# Nanobody Interface Design Against a C40 Family Peptidase

The target is a C40 family peptidase from Hyphomicrobiales, possibly a single domain of it.

Target sequence: MTHWSGAYVGLPWRAGGRDAQGCDCWGLVRLIYQDVAKIALDPLNGLYVTAEEREDIAAIVAGEMAHGPWFPIEPGAECELDVLLFRCLGLQSHVGVVAGRGLMLHATAGQTSCIERYQDGRWRPRLSGIFRHRDAR

Starting nanobody, numbered sequentially rather than by an antibody scheme: QVQLQESGGGLVQAGGSLRLSCAASGSISRIYFMGWYRQAPGKQREFVAISGINKIDYAGSVKGRFTISRDNAKNTVYLQMNSLEPEDTAVYYCNVMTLKDMYWGQGTQVTVSA

Modelled complex:
């Protein structure tokens, strides 16, 4: 049986992108939630274009995570489809999706989407929070 | 830099009540949520309650007995704990998310005797 995350590896990056022909970090989360969880997340469109908008991105992401359907999960208790929130340059501006057993799926500028470990290596010290959508299984 | 000051823990008999407080101070940008977690001996830290944007939510085990509230002018969150049982014994931690980071308090011990 092929794990769902395989369909989302290798997708091209596009700032503000929201589909398989190009997505950014939130776009990838939204695509997975639509396809796998059958949940429509807020697209957060048009509010950021470049890394220079990092404060706006952080505010938008923090607002989304504090929105009603999300609640924080203690590290170690996370499950597939939980959303990981990371610090980048001092701001909580990057997200990924738990793919299971310490692995995440995420999209970073300049790369195609990929699976990486978040419980060790370069992403561990950047992990700021973990969030579960109320309607996700 | 944000500091969290928890208070209100202690020893109480089963059926009793306690009220926890957590005040945030320091260089506080916008606060997005404030909440409570707890960790019983030998167990993982677990969610208790959260007050976020347009949302208050509780763990199933405390719903109806615990009430979270906030005083936004003082950047303070409260947890009113009624009908306490021995299984509520734990260290209770305050949790705050701002624009820049998530912060955790040092914890306050709550002990419920039979």
């Amino acid at each position: 049986m092929t794990h769902w995350s395989g369909a989302y590896v290798g997708l091209p990056w596009r700032a503000g992108g929201r589909d398989a022909q190009g997505c950014d970090c939130w776009g990838l989360v939204r695509l997975i939630y639509q396809d796998v969880a059958k949940i429509a997340l807020d697209p957060l469109n048009g509010l950021y274009v470049t890394a220079e908008e990092r404060e706006d991105i952080a505010a938008i992401v923090a607002g989304e995570m504090a929105h009603g359907p999300w609640f924080p999960i203690e590290p170690g208790a996370e499950c597939e489809l939980d959303v990981l929130l990371f610090r980048c340059l001092g701001l909580q501006s990057h997200v990924g999706v738990v793919a299971g057993r310490g692995l995440m799926l995420h999209a970073t500028a300049g790369q195609t989407s990929c699976i990486e470990r978040y419980q060790d290596g370069r992403w561990r010290p950047r992990l700021s929070g973990i969030f579960r959508h109320r309607d996700a299984r | 830099q944000v500091q969290l000051q928890e208070s209100g823990g202690g020893l109480v008999q089963a059926g009793g009540s306690l009220r926890l407080s957590c005040a945030a101070s320091g260089s506080i940008s916008r606060i997005y949520f404030m909440g409570w977690y707890r960790q019983a001996p030998g167990k993982q830290r677990e969610f208790v309650a959260i007050s976020g944007i347009n949302k208050i939510d509780y763990a199933g085990s405390v719903k109806g007995r615990f009430t979270i509230s906030r005083d936004n002018a003082k950047n303070t969150v409260y947890l009113q704990m009624n009908s306490l049982e021995p299984e509520d014994t734990a260290v209770y931690y305050c949790n705050v998310m701002t624009l820049k980071d998530m912060y955790w308090g040092q914890g306050t011990q709550v002990t419920v005797s039979a």

All structures and binding changes here are computational predictions, not measurements.

## CDR3 and CDR1 against the target's helix and strands

The first variant, M97L in the binder's CDR3, underperforms the starting design in silico. Met97 rests against the target's Ala62, in a helix, and Phe131, in a strand, whereas the leucine variant cannot be placed with confidence. Leucine's shorter, branched side chain may fit poorly between them. The starting sequence remains the working design, the best so far and the basis for the next edit.

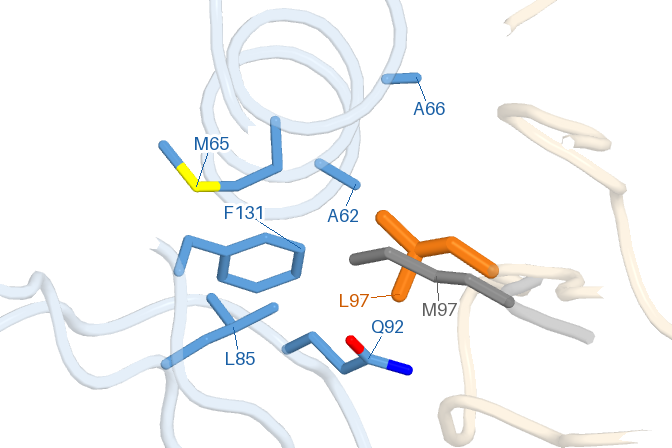
M97L near target Ala62 and Phe131, with the old side chain gray, the new one orange and target residues blue. Here and below, any dashes link polar atoms that lie close in one sampled model; the text follows the consensus of the predictions, so the two can differ.

Y32I, in CDR1, is expected to reduce affinity and is dropped. The binder's Tyr32 covers target Ala62, Gly63 and Ala66, but with isoleucine no reliable complex emerges. Such small residues probably form a flat surface that suits an aromatic ring.

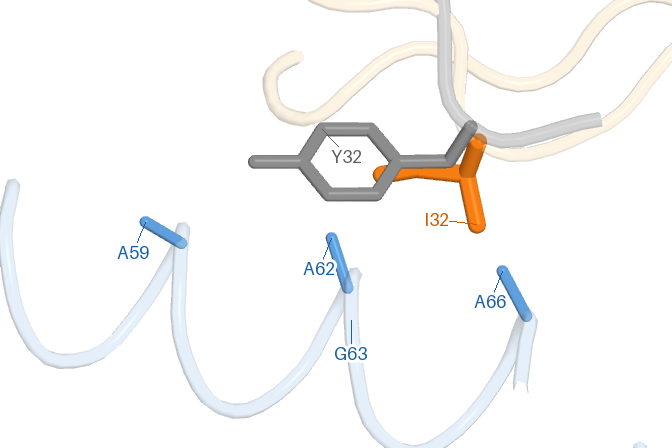
Y32I laid onto the earlier design's pose, beside target Ala62, Gly63 and Ala66.

Back in CDR3, M97W gives a predicted loss, so methionine stays. The binding mode is again uncertain, leaving no trustworthy view of what happens at target Ala62 and Phe131. Tryptophan's rigid double ring may be too bulky here.

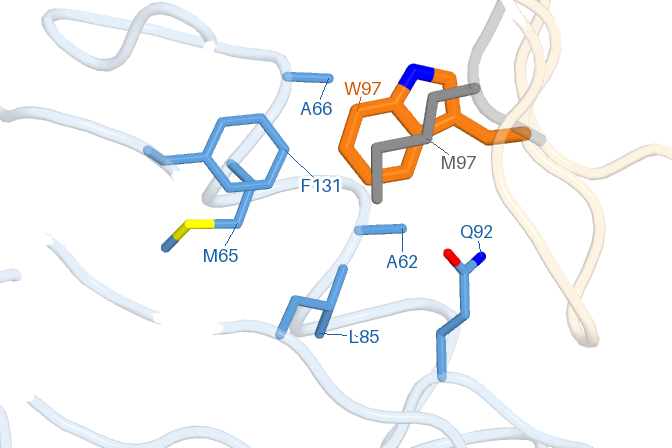
M97W among target Ala62, Met65, Leu85 and Phe131.

With D101V, also in CDR3, the nanobody is less likely to bind, by the model. Its Asp101 lies against target Arg87 and forms a salt bridge with it. Valine cannot pair with that positive charge, which may explain why the variant has no well-defined placement. The edit is discarded.

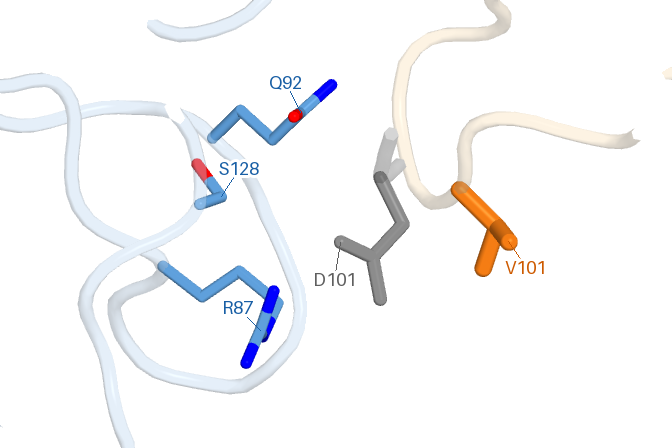
D101V beside target Arg87, Gln92 and Ser128.

D101L also underperforms in silico and is set aside. Its complex is unreliable too, suggesting that a longer hydrophobic side chain is still no substitute for the salt bridge to target Arg87.

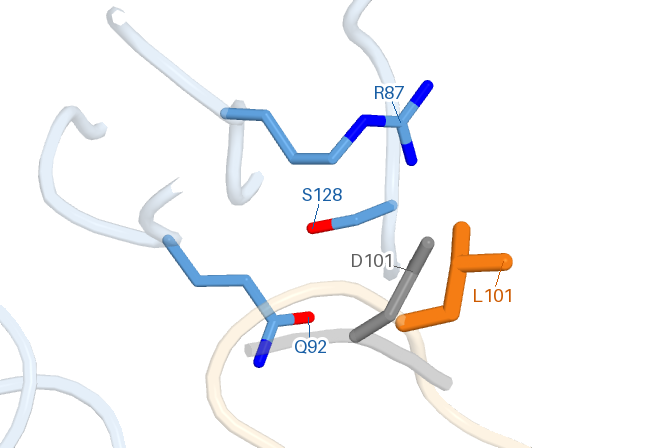
D101L with target Arg87, Gln92 and Ser128.

## CDR2 and the target loop around Gly68

K55R, in CDR2, brings a large predicted gain. The binder's Lys55 hydrogen-bonds to the backbone of target Gly68. Arginine instead bonds to the backbone of Ala66, His67 and Trp70 while lying along His67 and Gly68. Its flat guanidinium group can donate hydrogen bonds in several directions, which plausibly suits this loop. The gain comes despite the like charge of target Arg134 nearby, and despite binder Ile53 losing its packing and backbone hydrogen bond with target Ala66. K55R enters the working design.

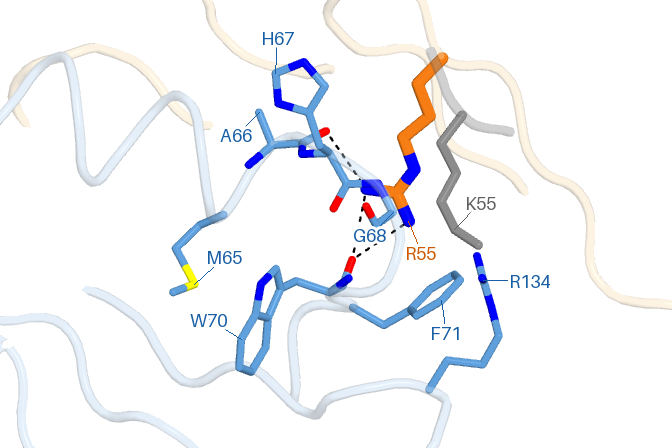
K55R with target Ala66, His67, Gly68, Trp70 and Arg134.

## The surfaces around target Pro72 and Arg87

F33E, in CDR1, is expected to reduce affinity sharply and is rejected. The binder's Phe33 touches a nonpolar patch formed by target Ala66, Pro72 and Phe131. The glutamate variant yields no dependable structure, but the cost of burying a charge there is a likely cause.

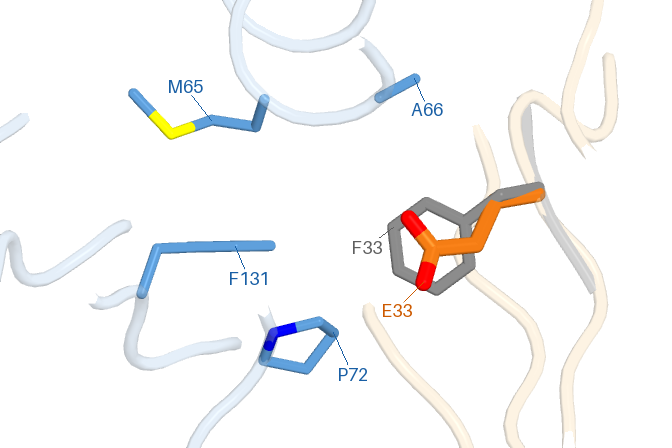
F33E overlaid on the earlier design's pose, near target Ala66, Pro72 and Phe131.

D101W underperforms the working design in silico. Tryptophan keeps contact with target Arg87 and reaches Ser128, but the salt bridge disappears. So do the hydrogen bonds from binder Arg55 to target Ala66 and from the backbone of binder Leu99 to target Gln92. Valine, leucine and tryptophan all fall short, which points to the value of the negative charge, and Asp101 stays.

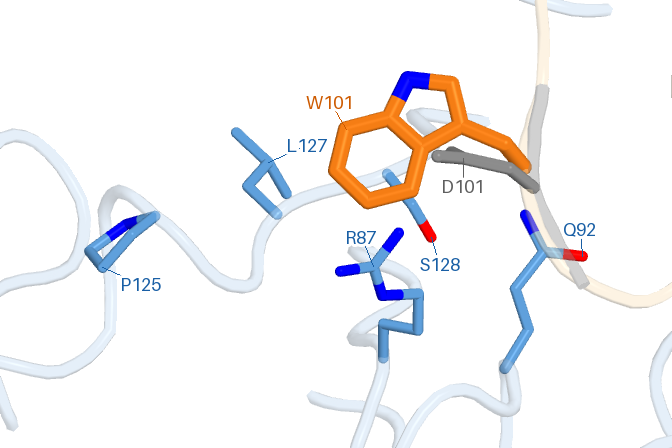
D101W near target Arg87, Gln92 and Ser128.

A variant combining F33M in CDR1 with N95F in CDR3 outperforms the working design in silico. The binder's Met33 retains contact with target Ala66 and Pro72 but gives up Phe131, while Phe95 settles against Pro72, which Asn95 only grazes. Binder Ile50 also gains target Phe71, and binder Ile53 and Met97 gain target Ala66. Aromatic rings often pair well with proline, though neither edit is tested alone, so neither can take the credit. Both are carried forward.

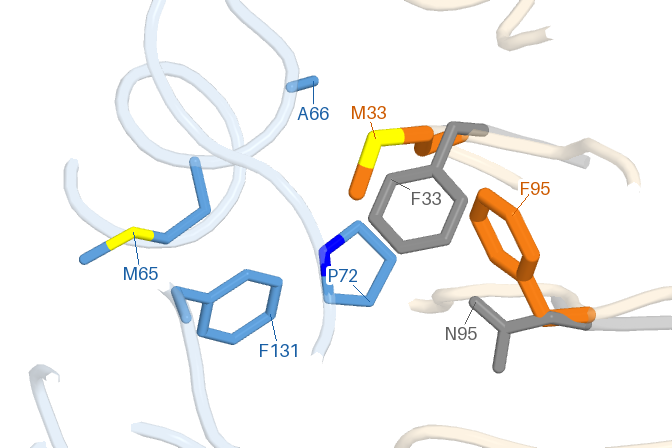
F33M and N95F with target Met65, Ala66, Pro72 and Phe131.

## The target stretch from Ala62 to Phe71

I53T, in CDR2, leaves predicted affinity about the same. Isoleucine's packing against target Ala66 gives way to a hydrogen bond between the backbones at that spot, apparently an even trade. The working design keeps Ile53.

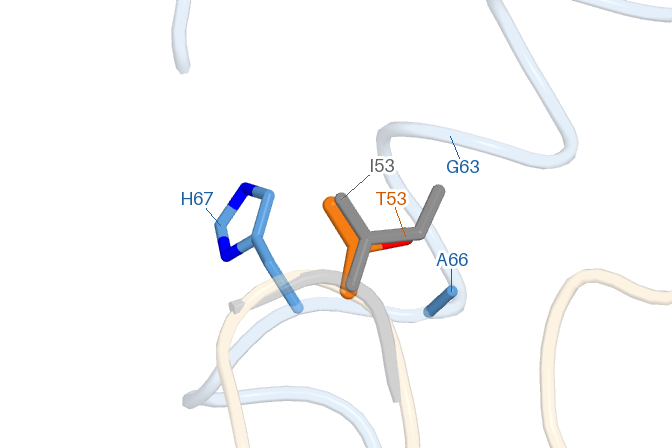
I53T beside target Gly63, Ala66 and His67.

Pairing R55L in CDR2 with T98L in CDR3 produces a large predicted loss, and neither is kept. The model finds no convincing arrangement for this complex. Leucine cannot reproduce the hydrogen bonds from binder Arg55 to the target loop, whereas binder Thr98 bonds to target Gln92 through its backbone, which leucine could in principle preserve. That casts suspicion on R55L, but the effects cannot be separated.

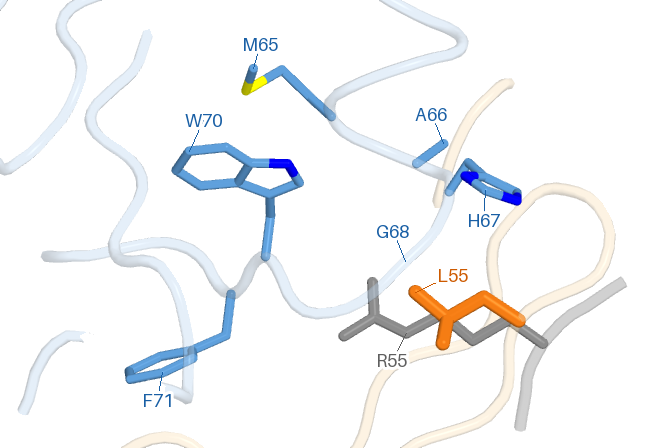
R55L near target Ala66, His67, Gly68 and Trp70.

Together, I50M and R55K make the nanobody far less likely to bind, by the model. Binder Ile50 leans on target Phe71, while Met50 merely brushes Trp70. Binder Lys55 keeps hydrogen bonds to the backbone of target Gly68 and Trp70 but loses those to Ala66 and His67, and it sits near the positive Arg134. This agrees with the earlier preference for arginine over lysine, although I50M may contribute. Both edits are dropped.

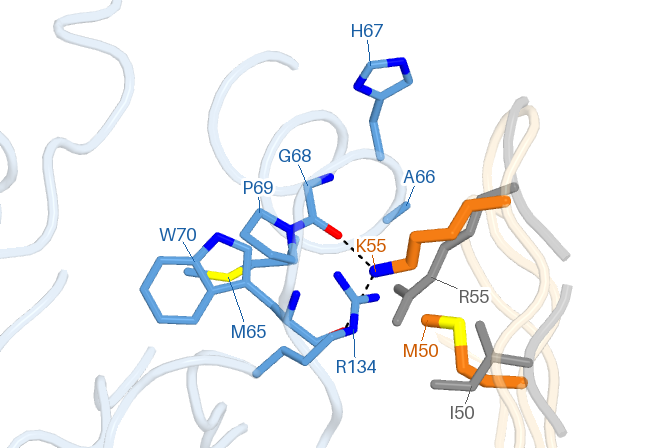
I50M and R55K with target Ala66, His67, Gly68, Trp70 and Arg134.

M97Y performs on a par with the working design in silico and is not adopted. Tyrosine preserves contacts with target Ala62, Met65 and Phe131 and exchanges Ala66 for Leu85, while binder Arg55 loses part of its hold on the target loop. New packing may offset that loss. Since leucine and tryptophan fare worse, albeit in an earlier design, shape seems to matter more here than hydrophobicity alone.

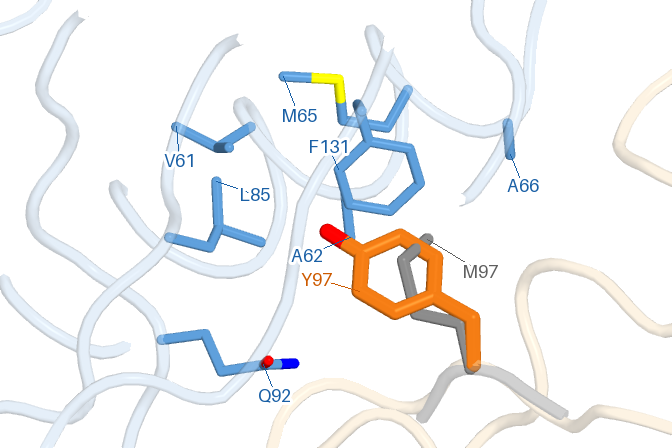
M97Y among target Ala62, Met65, Leu85 and Phe131.

For R55W, the model predicts little change in affinity, so arginine remains. Tryptophan gives up the hydrogen bonds to the target backbone but spreads over His67, Gly68, Pro69 and Phe71. Broad packing can apparently compensate, so this loop may accept either kind of large, flat group.

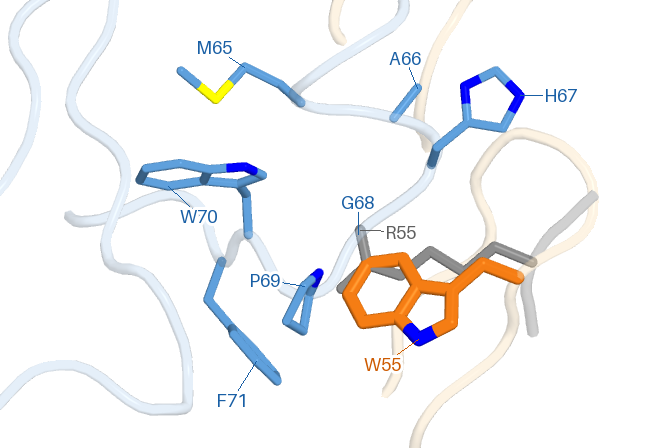
R55W alongside target His67, Gly68, Pro69 and Phe71.

## CDR3 around target Gln92

M102F, in CDR3, is expected to enhance affinity. The binder's Met102 touches target Pro72, whereas phenylalanine also reaches Gly129 and Phe131, and its backbone hydrogen-bonds to Gln92 and Ser128. Binder Asp101 gains a hydrogen bond to target Ser128 and binder Trp104 meets target Glu74, though binder Met33 leaves Pro72. The ring plausibly fills space above the glycine and seats CDR3 against the strand. M102F joins the working design.

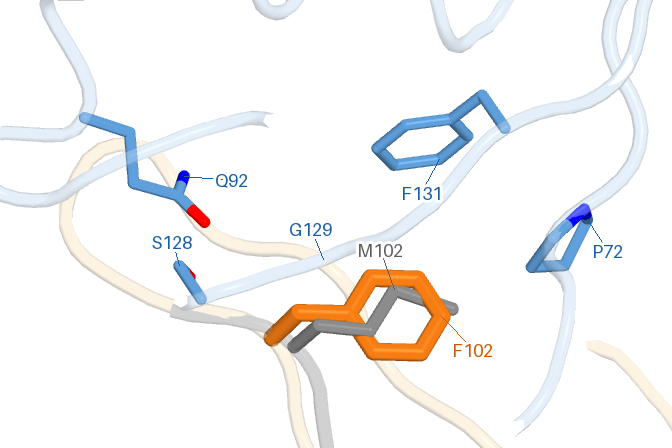
M102F with target Pro72, Gln92, Ser128, Gly129 and Phe131.

L99I is neutral in silico and is not kept. Isoleucine holds on to target Ala58, Ala59 and Leu91, loses Glu55 and adds a backbone-to-backbone hydrogen bond with Gln92. This patch seems to tolerate either branching pattern.

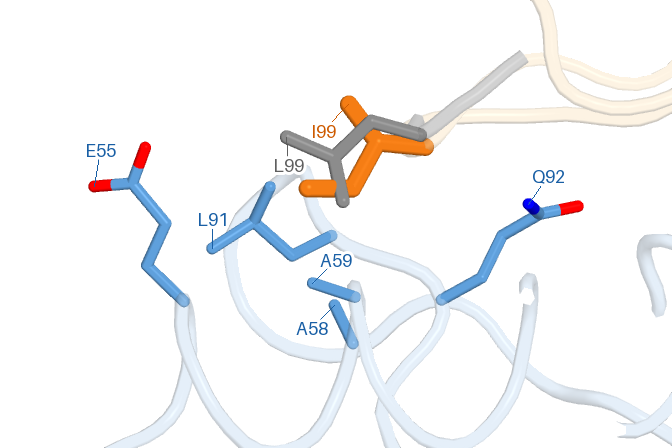
L99I beside target Glu55, Ala58, Ala59, Leu91 and Gln92.

## The contacts at target Arg134 and Pro72

D57E in CDR2, combined with F95I in CDR3, brings neither a predicted gain nor a loss. The binder's Glu57 maintains the salt bridge to target Arg134, and its Ile95 still meets target Pro72. Each edit preserves charge or hydrophobicity, which may explain the tie, and a ring at position 95 appears dispensable. The working design is unchanged.

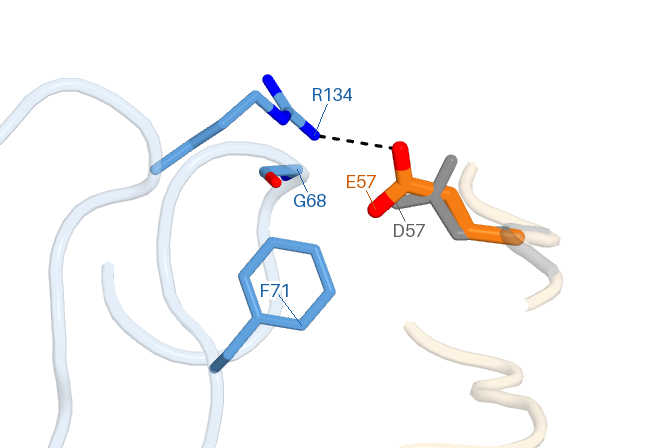
D57E near target Gly68, Phe71 and Arg134.

## The whole interface

The best design carries F33M, K55R, N95F and M102F. It far outperforms the starting nanobody in silico, and its interface is predicted with confidence.

Final sequence: QVQLQESGGGLVQAGGSLRLSCAASGSISRIYMMGWYRQAPGKQREFVAISGINRIDYAGSVKGRFTISRDNAKNTVYLQMNSLEPEDTAVYYCFVMTLKDFYWGQGTQVTVSA

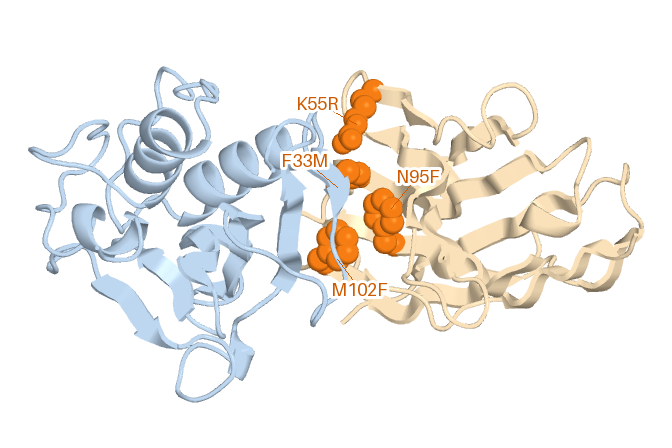
The final complex, with the target pale blue, the binder pale orange and side chains that differ from the start as orange spheres.

Against this target, the predictions favor arginine at binder position 55, bonding to the backbone around target Gly68, with tryptophan a comparable alternative. They favor aspartate at 101 opposite target Arg87, while either acidic residue appears to serve at 57 opposite target Arg134.

The nonpolar surface around target Pro72 and Phe131 is best matched by phenylalanine at binder position 102, alongside methionine at 33 paired with a hydrophobic residue at 95. Along the target's alanine-rich helix, the model prefers tyrosine at 32, methionine or tyrosine at 97, and leucine or isoleucine at 99.

The predictions argue against glutamate at 33, isoleucine at 32, leucine or tryptophan at 97, and hydrophobic replacements at 101. They also disfavor lysine at 55, with or without I50M, and the pairing of R55L with T98L.